# Mutating a nanobody against a YraN family protein

The target is a YraN family protein from *Frisingicoccus* sp. The site comprises a tryptophan-bearing loop, a strand near the C-terminus and neighbouring helices.

Target sequence: MSDPPTQFSDPFYLRRFPTDRRKIGKAYEMQAEKYLADKGYRILERNYCGSHGEIDRIARAADGTIVFVEVKARRTLGWGSGGEAVDSAKRRHIRLTARAYIYEKGLSFNGSFRFDVILFEKGQLIHIENAF

Starting nanobody: QVQLVESVGGLVQPGDSLRLSCAASGPTSNIYLTAWFRQVPGKEREFVSHITRDGDTYYADSVEGRFTISRDSAKRTVYLQMNTLAPEDTAAYYCAAMEIRRDGPYILRATVSWGQGTLVTVSS

A model of the two together, with the target as the first chain:
């Protein structure tokens, strides 16, 4: 019986299997944040809350684009019922929350903005740029 | 980065069929999957169907059995055959392509390109 190689040698795999889903989600958000920083993003906000929802991370890409990032764990790459990284209701809430952020910070709505998703699946970090 | 152009949609009657095409230009070798979405005014885009590089297909419940996605690799075109159309299928239809590249030993980077959308109207 061979062990799944990605589980035991994967730098993104949690060493323990906690029963607390909040701890698991926070760990993946921190891993996504480290990945973004390593790629030259500047983290602007963590868990930004608006009246319509929450955005896991807001960052500035190296080219100046403001990026709204949703982090999902244990999801398959693709679009489809049950397999979607971010469903339509969540996308709507993220868009409304992003508009609130832009207004609050006095940013131009004609500025450069992007919605990204970071997935963790089978020992892989998958960064989906311009996901929606 | 790939660019996508949908065919002209149309006005059809309930029960009619219509085929949409999505032509890709630019480098297509990294396309992992191509998908169709649709959007009714005032709502978010909803998934309709996708086809992977390997030819695997998947459909939203609302269209399964009526819609068929297919690909002509020589023409770099993905099609959506829509049969037995009903008024609830009225929407702007968008194609999207997801490109994937490896960006490290445990890191994949995907980029989604979106078409401009094409209107399909099914009259009552």
């Amino acid at each position: 019986m061979s062990d799944p190689p990605t589980q035991f040698s994967d730098p993104f795999y949690l060493r323990r299997f906690p029963t607390d889903r909040r701890k698991i989600g926070k760990a993946y958000e921190m891993q996504a944040e480290k990945y973004l920083a390593d790629k030259g993003y500047r983290i602007l906000e963590r868990n930004y809350c608006g009246s319509h929802g929450e955005i896991d991370r807001i960052a500035r890409a190296a080219d100046g684009t403001i990026v709204f990032v949703e982090v999902k764990a244990r999801r398959t790459l693709g679009w489809g019922s049950g397999g979607e990284a971010v469903d339509s209701a969540k996308r709507r809430h993220i868009r409304l929350t992003a508009r609130a952020y832009i207004y609050e910070k006095g940013l131009s709505f004609n500025g450069s903005f992007r919605f990204d998703v970071i997935l963790f699946e089978k020992g892989q970090l998958i960064h989906i740029e311009n996901a929606f | 980065q790939v660019q996508l152009v949908e065919s002209v949609g149309g006005l059809v009657q309930p029960g009619d069929s219509l085929r949409l095409s999505c032509a890709a230009s630019g480098p297509t070798s990294n396309i992992y999957l191509t998908a169709w979405f649709r959007q009714v005014p005032g709502k978010e885009r909803e998934f309709v169907s996708h086809i992977t590089r390997d030819g695997d297909t998947y459909y939203a419940d609302s269209v399964e059995g009526r819609f068929t996605i297919s690909r002509d690799s020589a023409k770099r075109t993905v099609y959506l055959q829509m049969n037995t159309l009903a008024p609830e299928d009225t929407a702007a239809y968008y194609c999207a392509a997801m490109e994937i590249r490896r960006d490290g030993p445990y890191i994949l980077r995907a980029t989604v390109s979106w078409g401009q959308g094409t209107l399909v109207t099914v009259s009552s």

All structures and effects on binding were predicted by computation, and none was measured. Numbering is sequential along each chain and follows no antibody scheme.

In the starting model, nanobody framework and CDR side chains surrounded target Trp79, while CDR3 paired backbone to backbone with target Leu125, His127 and Glu129. Each candidate was made by mutating the template, the best nanobody so far, and was compared with it.

## Tyr58Lys

This CDR2 mutation was predicted to be advantageous and gave the new template. Tyrosine had rested against target Gly80 and hydrogen-bonded to the Ser81 backbone, whereas lysine only grazed both. Target Gln124 gained contact with binder Leu108 but lost its hydrogen bond to binder Arg102. These changes do not readily explain the gain.

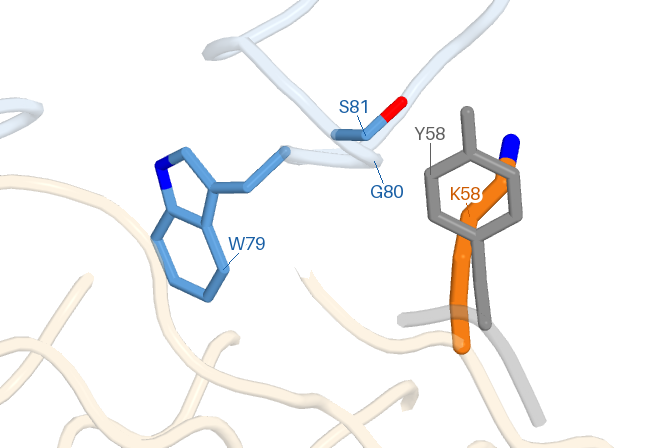
Tyr58Lys, with the old side chain in gray, the new in orange, and target Trp79, Gly80 and Ser81 in blue. Dashes in these pictures mark polar contacts in a single prediction; the text goes by what most predictions agree on, which may be fewer bonds.

## Tyr32Leu

Leucine at this CDR1 position was predicted to be tolerated, leaving the template unchanged. It lay against target Leu77 as tyrosine had, suggesting that the ring was dispensable, although binder Ile100 and Leu108 each lost a contact.

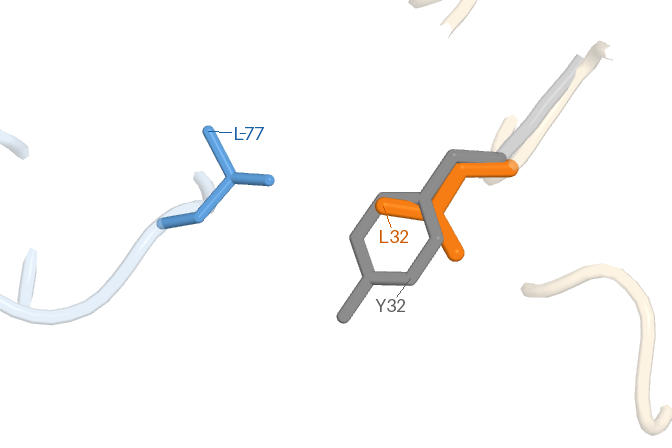
Tyr32Leu beside target Leu77.

## Tyr106Gly

Removing this CDR3 side chain was predicted to be damaging. The backbone hydrogen bond to target Leu125 survived, but packing against Pro11 and Phe12 disappeared. Either that loss or glycine's flexibility could have been responsible.

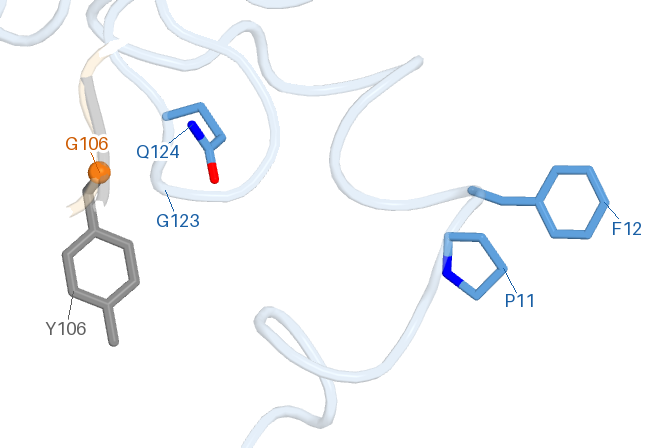
Tyr106Gly with target Pro11, Phe12, Gly123 and Gln124.

## Val112Gln

The prediction for this CDR3 mutation was damaging. Glutamine still touched target Trp79, but the backbone hydrogen bonds to Glu129 and Asn130 vanished, as did bonds from binder Arg45 and Trp114. Valine favors an extended backbone and may have kept this stretch aligned.

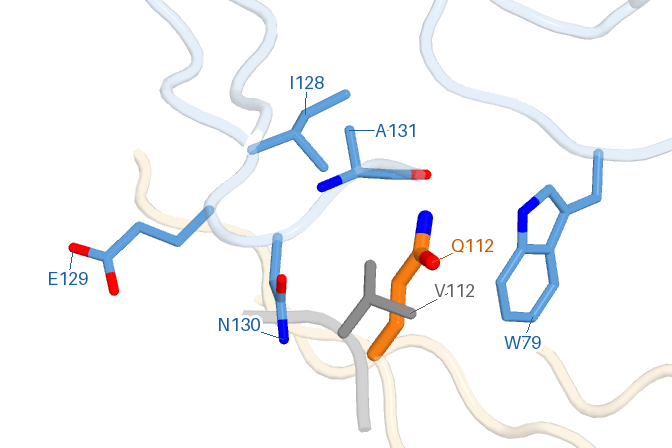
Val112Gln among target Trp79, Ile128, Glu129 and Asn130.

## Tyr106Arg + Thr111Gly

Together, these CDR3 mutations were predicted to be damaging. Arginine kept the backbone bond to target Leu125 and exchanged contact with Pro11 and Phe12 for packing and a hydrogen bond at Gly123. Binder position 111 only brushed target Glu129, before and after. This candidate alone could not separate the two effects.

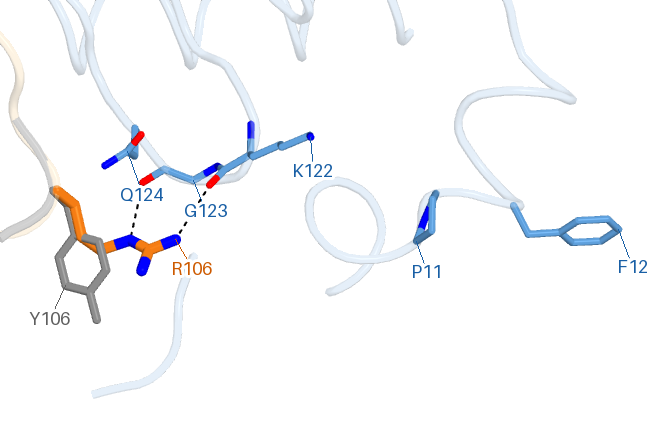
Tyr106Arg with target Pro11, Phe12 and Lys122 through Gln124.

## Ala35Phe

Enlarging this CDR1 residue was predicted to be damaging. Alanine had sat against target Trp79, but phenylalanine found no stable contact. The nanobody shifted, and its Leu33, Phe37 and Phe47 all lost Trp79. The added ring probably took up space that the tryptophan needed.

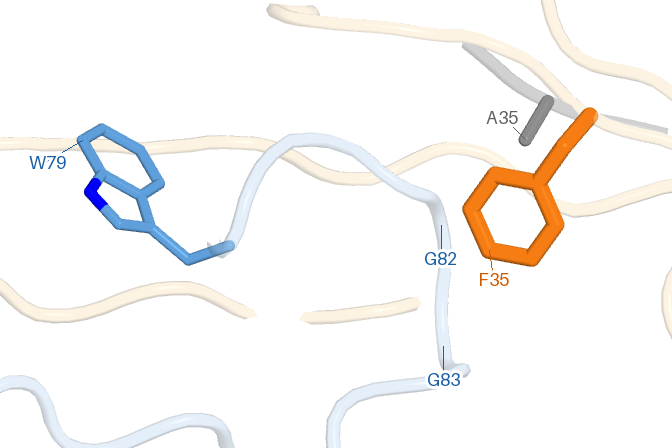
Ala35Phe near target Trp79, Gly82 and Gly83.

## Leu33Val

Valine at this CDR1 position was damaging in the prediction. Leucine had reached target Trp79, whereas valine made no lasting contact with the target. Both are hydrophobic, so the shorter reach was the likely problem.

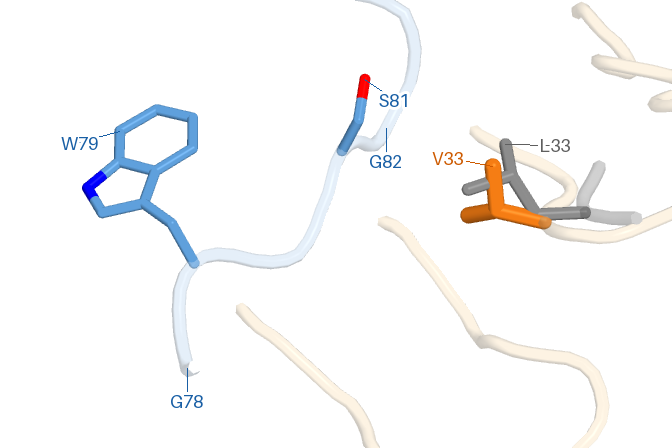
Leu33Val alongside target Gly78, Trp79, Ser81 and Gly82.

## Lys58Asn + Tyr106Phe

This pair was predicted to be damaging. Asparagine in CDR2 gained a hydrogen bond to the target's Trp79 backbone, while phenylalanine in CDR3 kept the Leu125 pairing but lost Pro11 and Phe12. Neither mutation was tested alone, so the cost cannot be assigned.

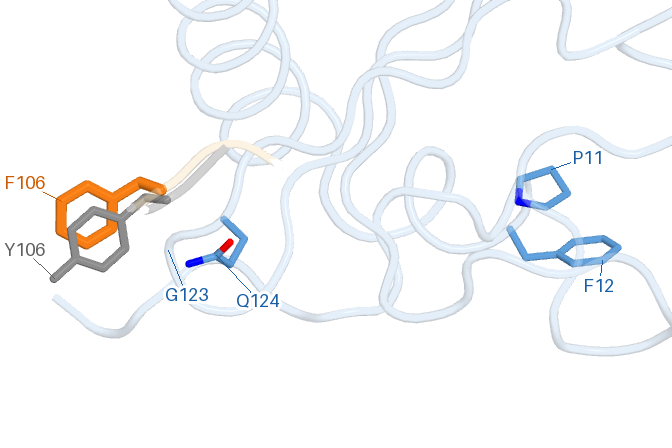
Tyr106Phe near target Pro11, Phe12, Gly123 and Gln124.

## Tyr59Leu + Tyr106Arg

The combination was predicted to be tolerated, and the template stayed. Position 59 in CDR2 had no persistent target contact with either residue. Arg106 preserved the backbone bond to target Leu125 without packing against Pro11 or Phe12, which suggested that this packing was optional.

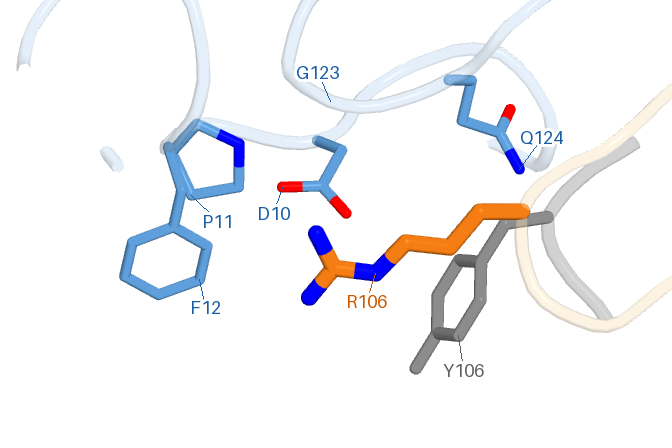
Tyr106Arg beside target Asp10 through Phe12, Gly123 and Gln124.

## Tyr106Arg

On its own, arginine was predicted to be tolerated, though it was not adopted. It retained the pairing with target Leu125 and hydrogen-bonded to the Gly123 backbone. This pointed to Thr111Gly as the liability in the earlier pair, perhaps because glycine loosened the CDR3 strand.

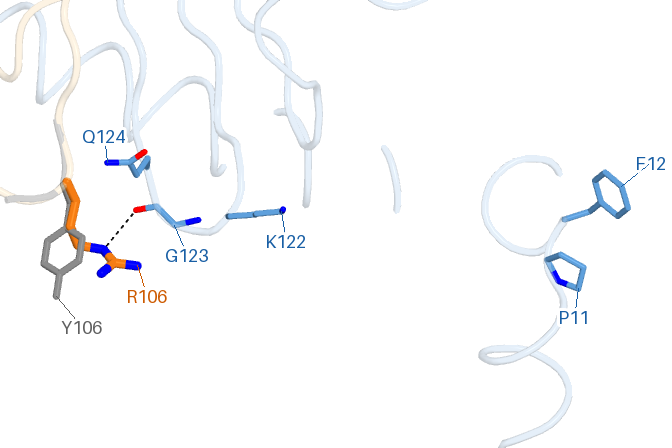
Tyr106Arg and target Pro11, Phe12, Lys122, Gly123 and Gln124.

## Leu108Pro

Proline in this part of CDR3 was predicted to be severely damaging. Leucine had packed against target Gln124 and Ile126 while its backbone bonded to Leu125 and His127. Proline kept only the Gln124 contact, and binder Tyr106 lost its Leu125 bond too. Lacking an amide hydrogen, proline probably broke the strand pairing, and new contacts nearby did not compensate.

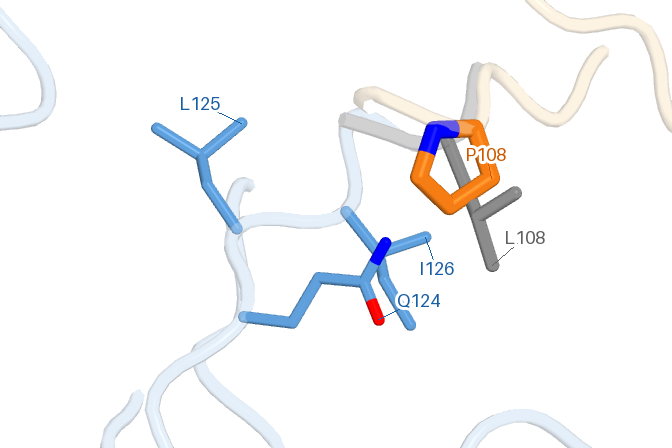
Leu108Pro opposite target Gln124, Leu125 and Ile126.

## Tyr106Thr

Threonine was predicted to be tolerated and did not displace the template. Like glycine, it kept the bond to target Leu125 and gave up Pro11 and Phe12. Glycine's penalty therefore seems more likely to have come from flexibility than from lost packing.

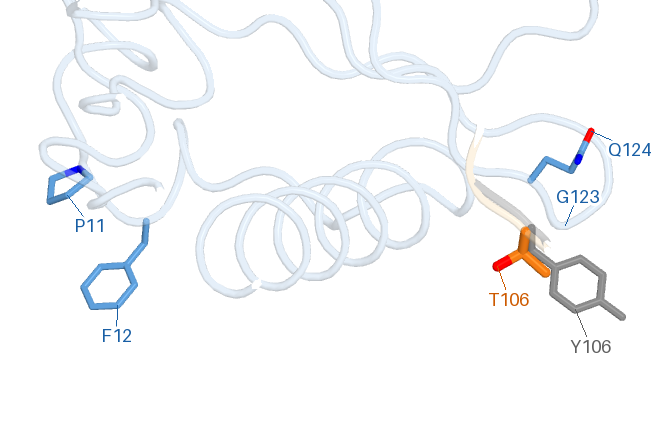
Tyr106Thr with target Pro11, Phe12, Gly123 and Gln124.

## Tyr32Ile + Leu108Trp

The predicted effect of these two mutations was neutral, so neither was kept. Ile32 only skimmed target Pro4 and Leu77. Trp108 preserved leucine's contacts, added a hydrogen bond to target Gln124 and reached Asp3, Pro4 and Pro5. The wider contact brought no net benefit, though the mutations may have offset each other.

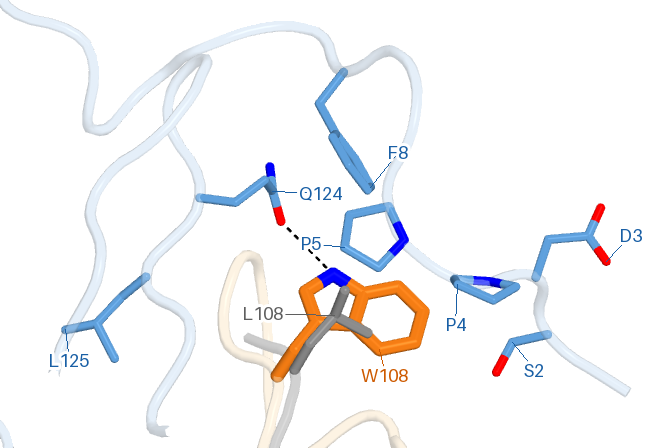
Leu108Trp among target Ser2 through Pro5, Phe8, Gln124 and Leu125.

## Leu108Gly

This candidate was predicted to be severely damaging to binding. The backbone bonds to target Leu125 and His127 remained, but packing against Gln124 and Ile126 was gone. Pairing alone apparently did not suffice: a hydrophobic side chain here probably both covers Ile126 and steadies the strand.

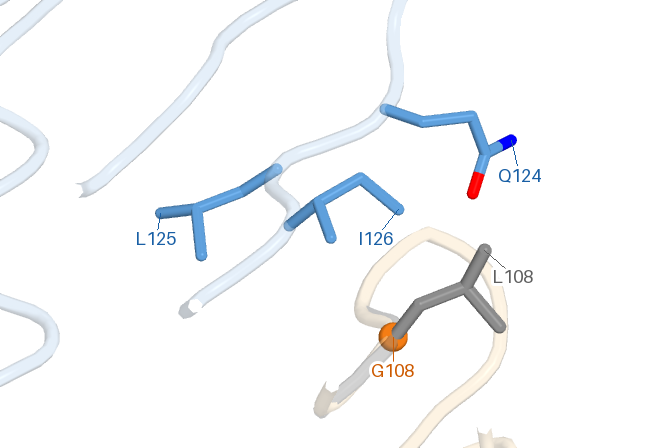
Leu108Gly facing target Gln124, Leu125 and Ile126.

## Thr111Arg

Predicted to be advantageous, this CDR3 mutation joined Lys58 in the template. Threonine had scarcely reached target Glu129, whereas the longer, positively charged arginine formed a salt bridge with it, a plausible source of the gain. Binder Arg109 also gained a hydrogen bond to target Tyr35, and binder Val112 packed against target Asn130.

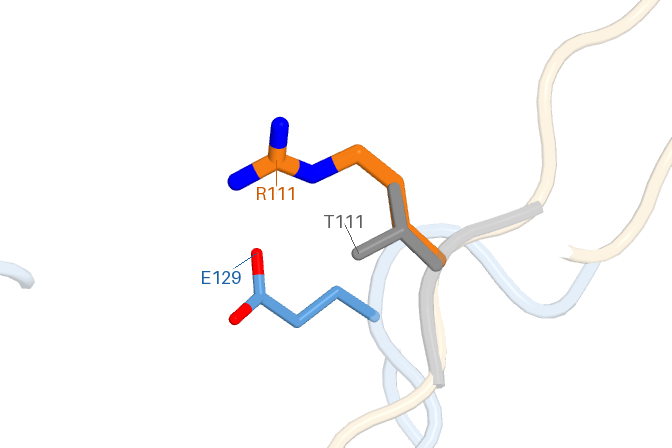
Thr111Arg beside target Glu129.

## Leu33Ile

Isoleucine was predicted to be tolerated and was not carried forward. It maintained the contact with target Trp79 that valine had lost, consistent with a need for enough hydrophobic bulk to reach the ring.

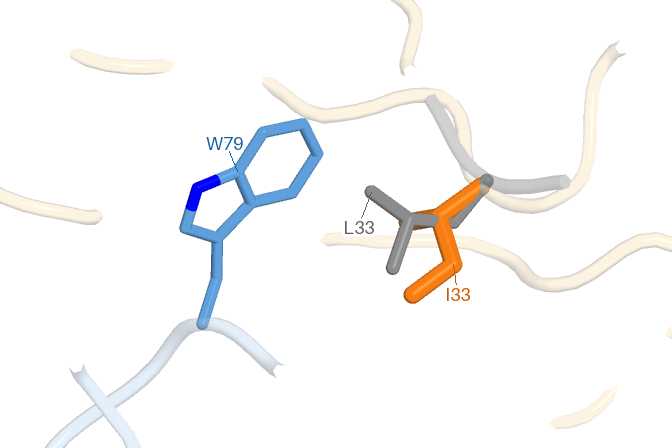
Leu33Ile next to target Trp79.

## Tyr32Arg + Leu108Ile

This pair was predicted to be advantageous, and both mutations entered the template. Arg32 gave up tyrosine's contact with target Leu77, while Ile108 retained the packing against Ile126 and the backbone bonds to Leu125 and His127. Binder Tyr106 lost contact with target Pro11. Isoleucine's preference for strands might have helped, but the contacts leave the gain unexplained, and neither mutation can be credited alone.

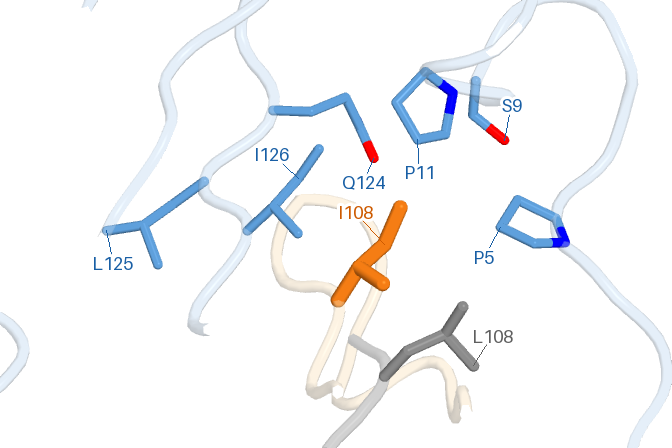
Leu108Ile with target Pro5, Ser9, Pro11 and Gln124 through Ile126.

## Tyr106Thr

On the updated template, threonine was again predicted to be tolerated, and tyrosine stayed. Both residues made only the backbone bond to target Leu125, which fits a minor role for the ring.

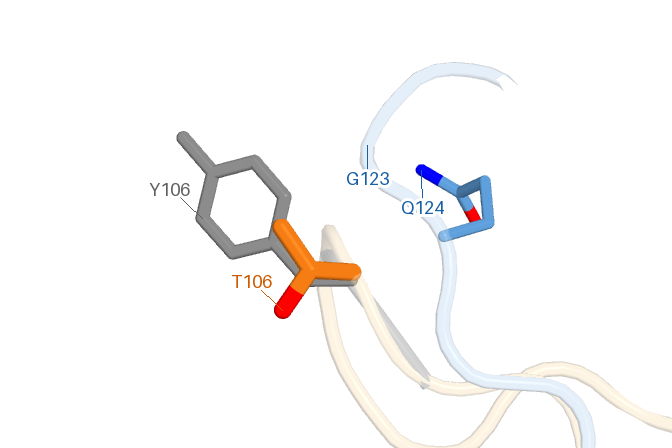
Tyr106Thr near target Gly123 and Gln124.

## The final design

The best design carried Tyr32Arg + Tyr58Lys + Leu108Ile + Thr111Arg. Together these were predicted to be highly advantageous relative to the starting nanobody, and the interface was modelled with confidence.

Final sequence: QVQLVESVGGLVQPGDSLRLSCAASGPTSNIRLTAWFRQVPGKEREFVSHITRDGDTKYADSVEGRFTISRDSAKRTVYLQMNTLAPEDTAAYYCAAMEIRRDGPYIIRARVSWGQGTLVTVSS

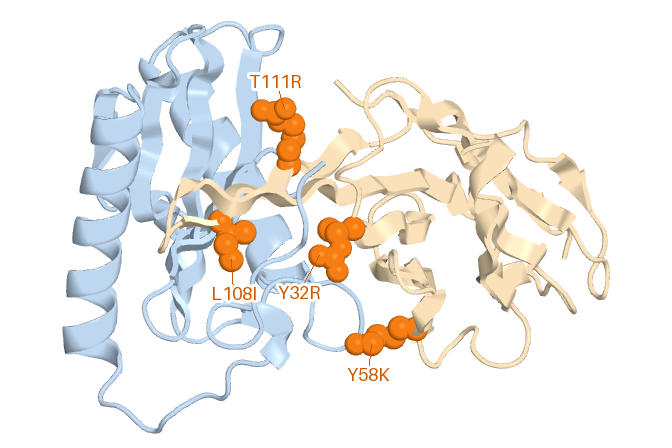
The final complex, with the target in pale blue, the nanobody in pale orange and side chains that differ from the start as orange spheres.

## What this target wants from a binder

The predictions favor a CDR3 that pairs with the target strand through binder positions 106, 108, 110 and 112. Position 108 prefers a substantial hydrophobic side chain over target Ile126, position 111 an arginine that reaches target Glu129, and position 112 valine over glutamine. Position 106 accepts tyrosine, arginine or threonine. Glycine along this stretch and proline at 108 are best avoided.

They also favor a fitted hydrophobic pocket for target Trp79, lined by binder positions 33, 35, 37, 47, 96, 98 and 112. Leucine or isoleucine suits position 33 and alanine suits 35, whereas valine at the former and phenylalanine at the latter are disfavored. Outside the pocket, lysine is preferred to tyrosine at binder position 58 for reasons that remain unclear, and position 32 need not touch the target at all.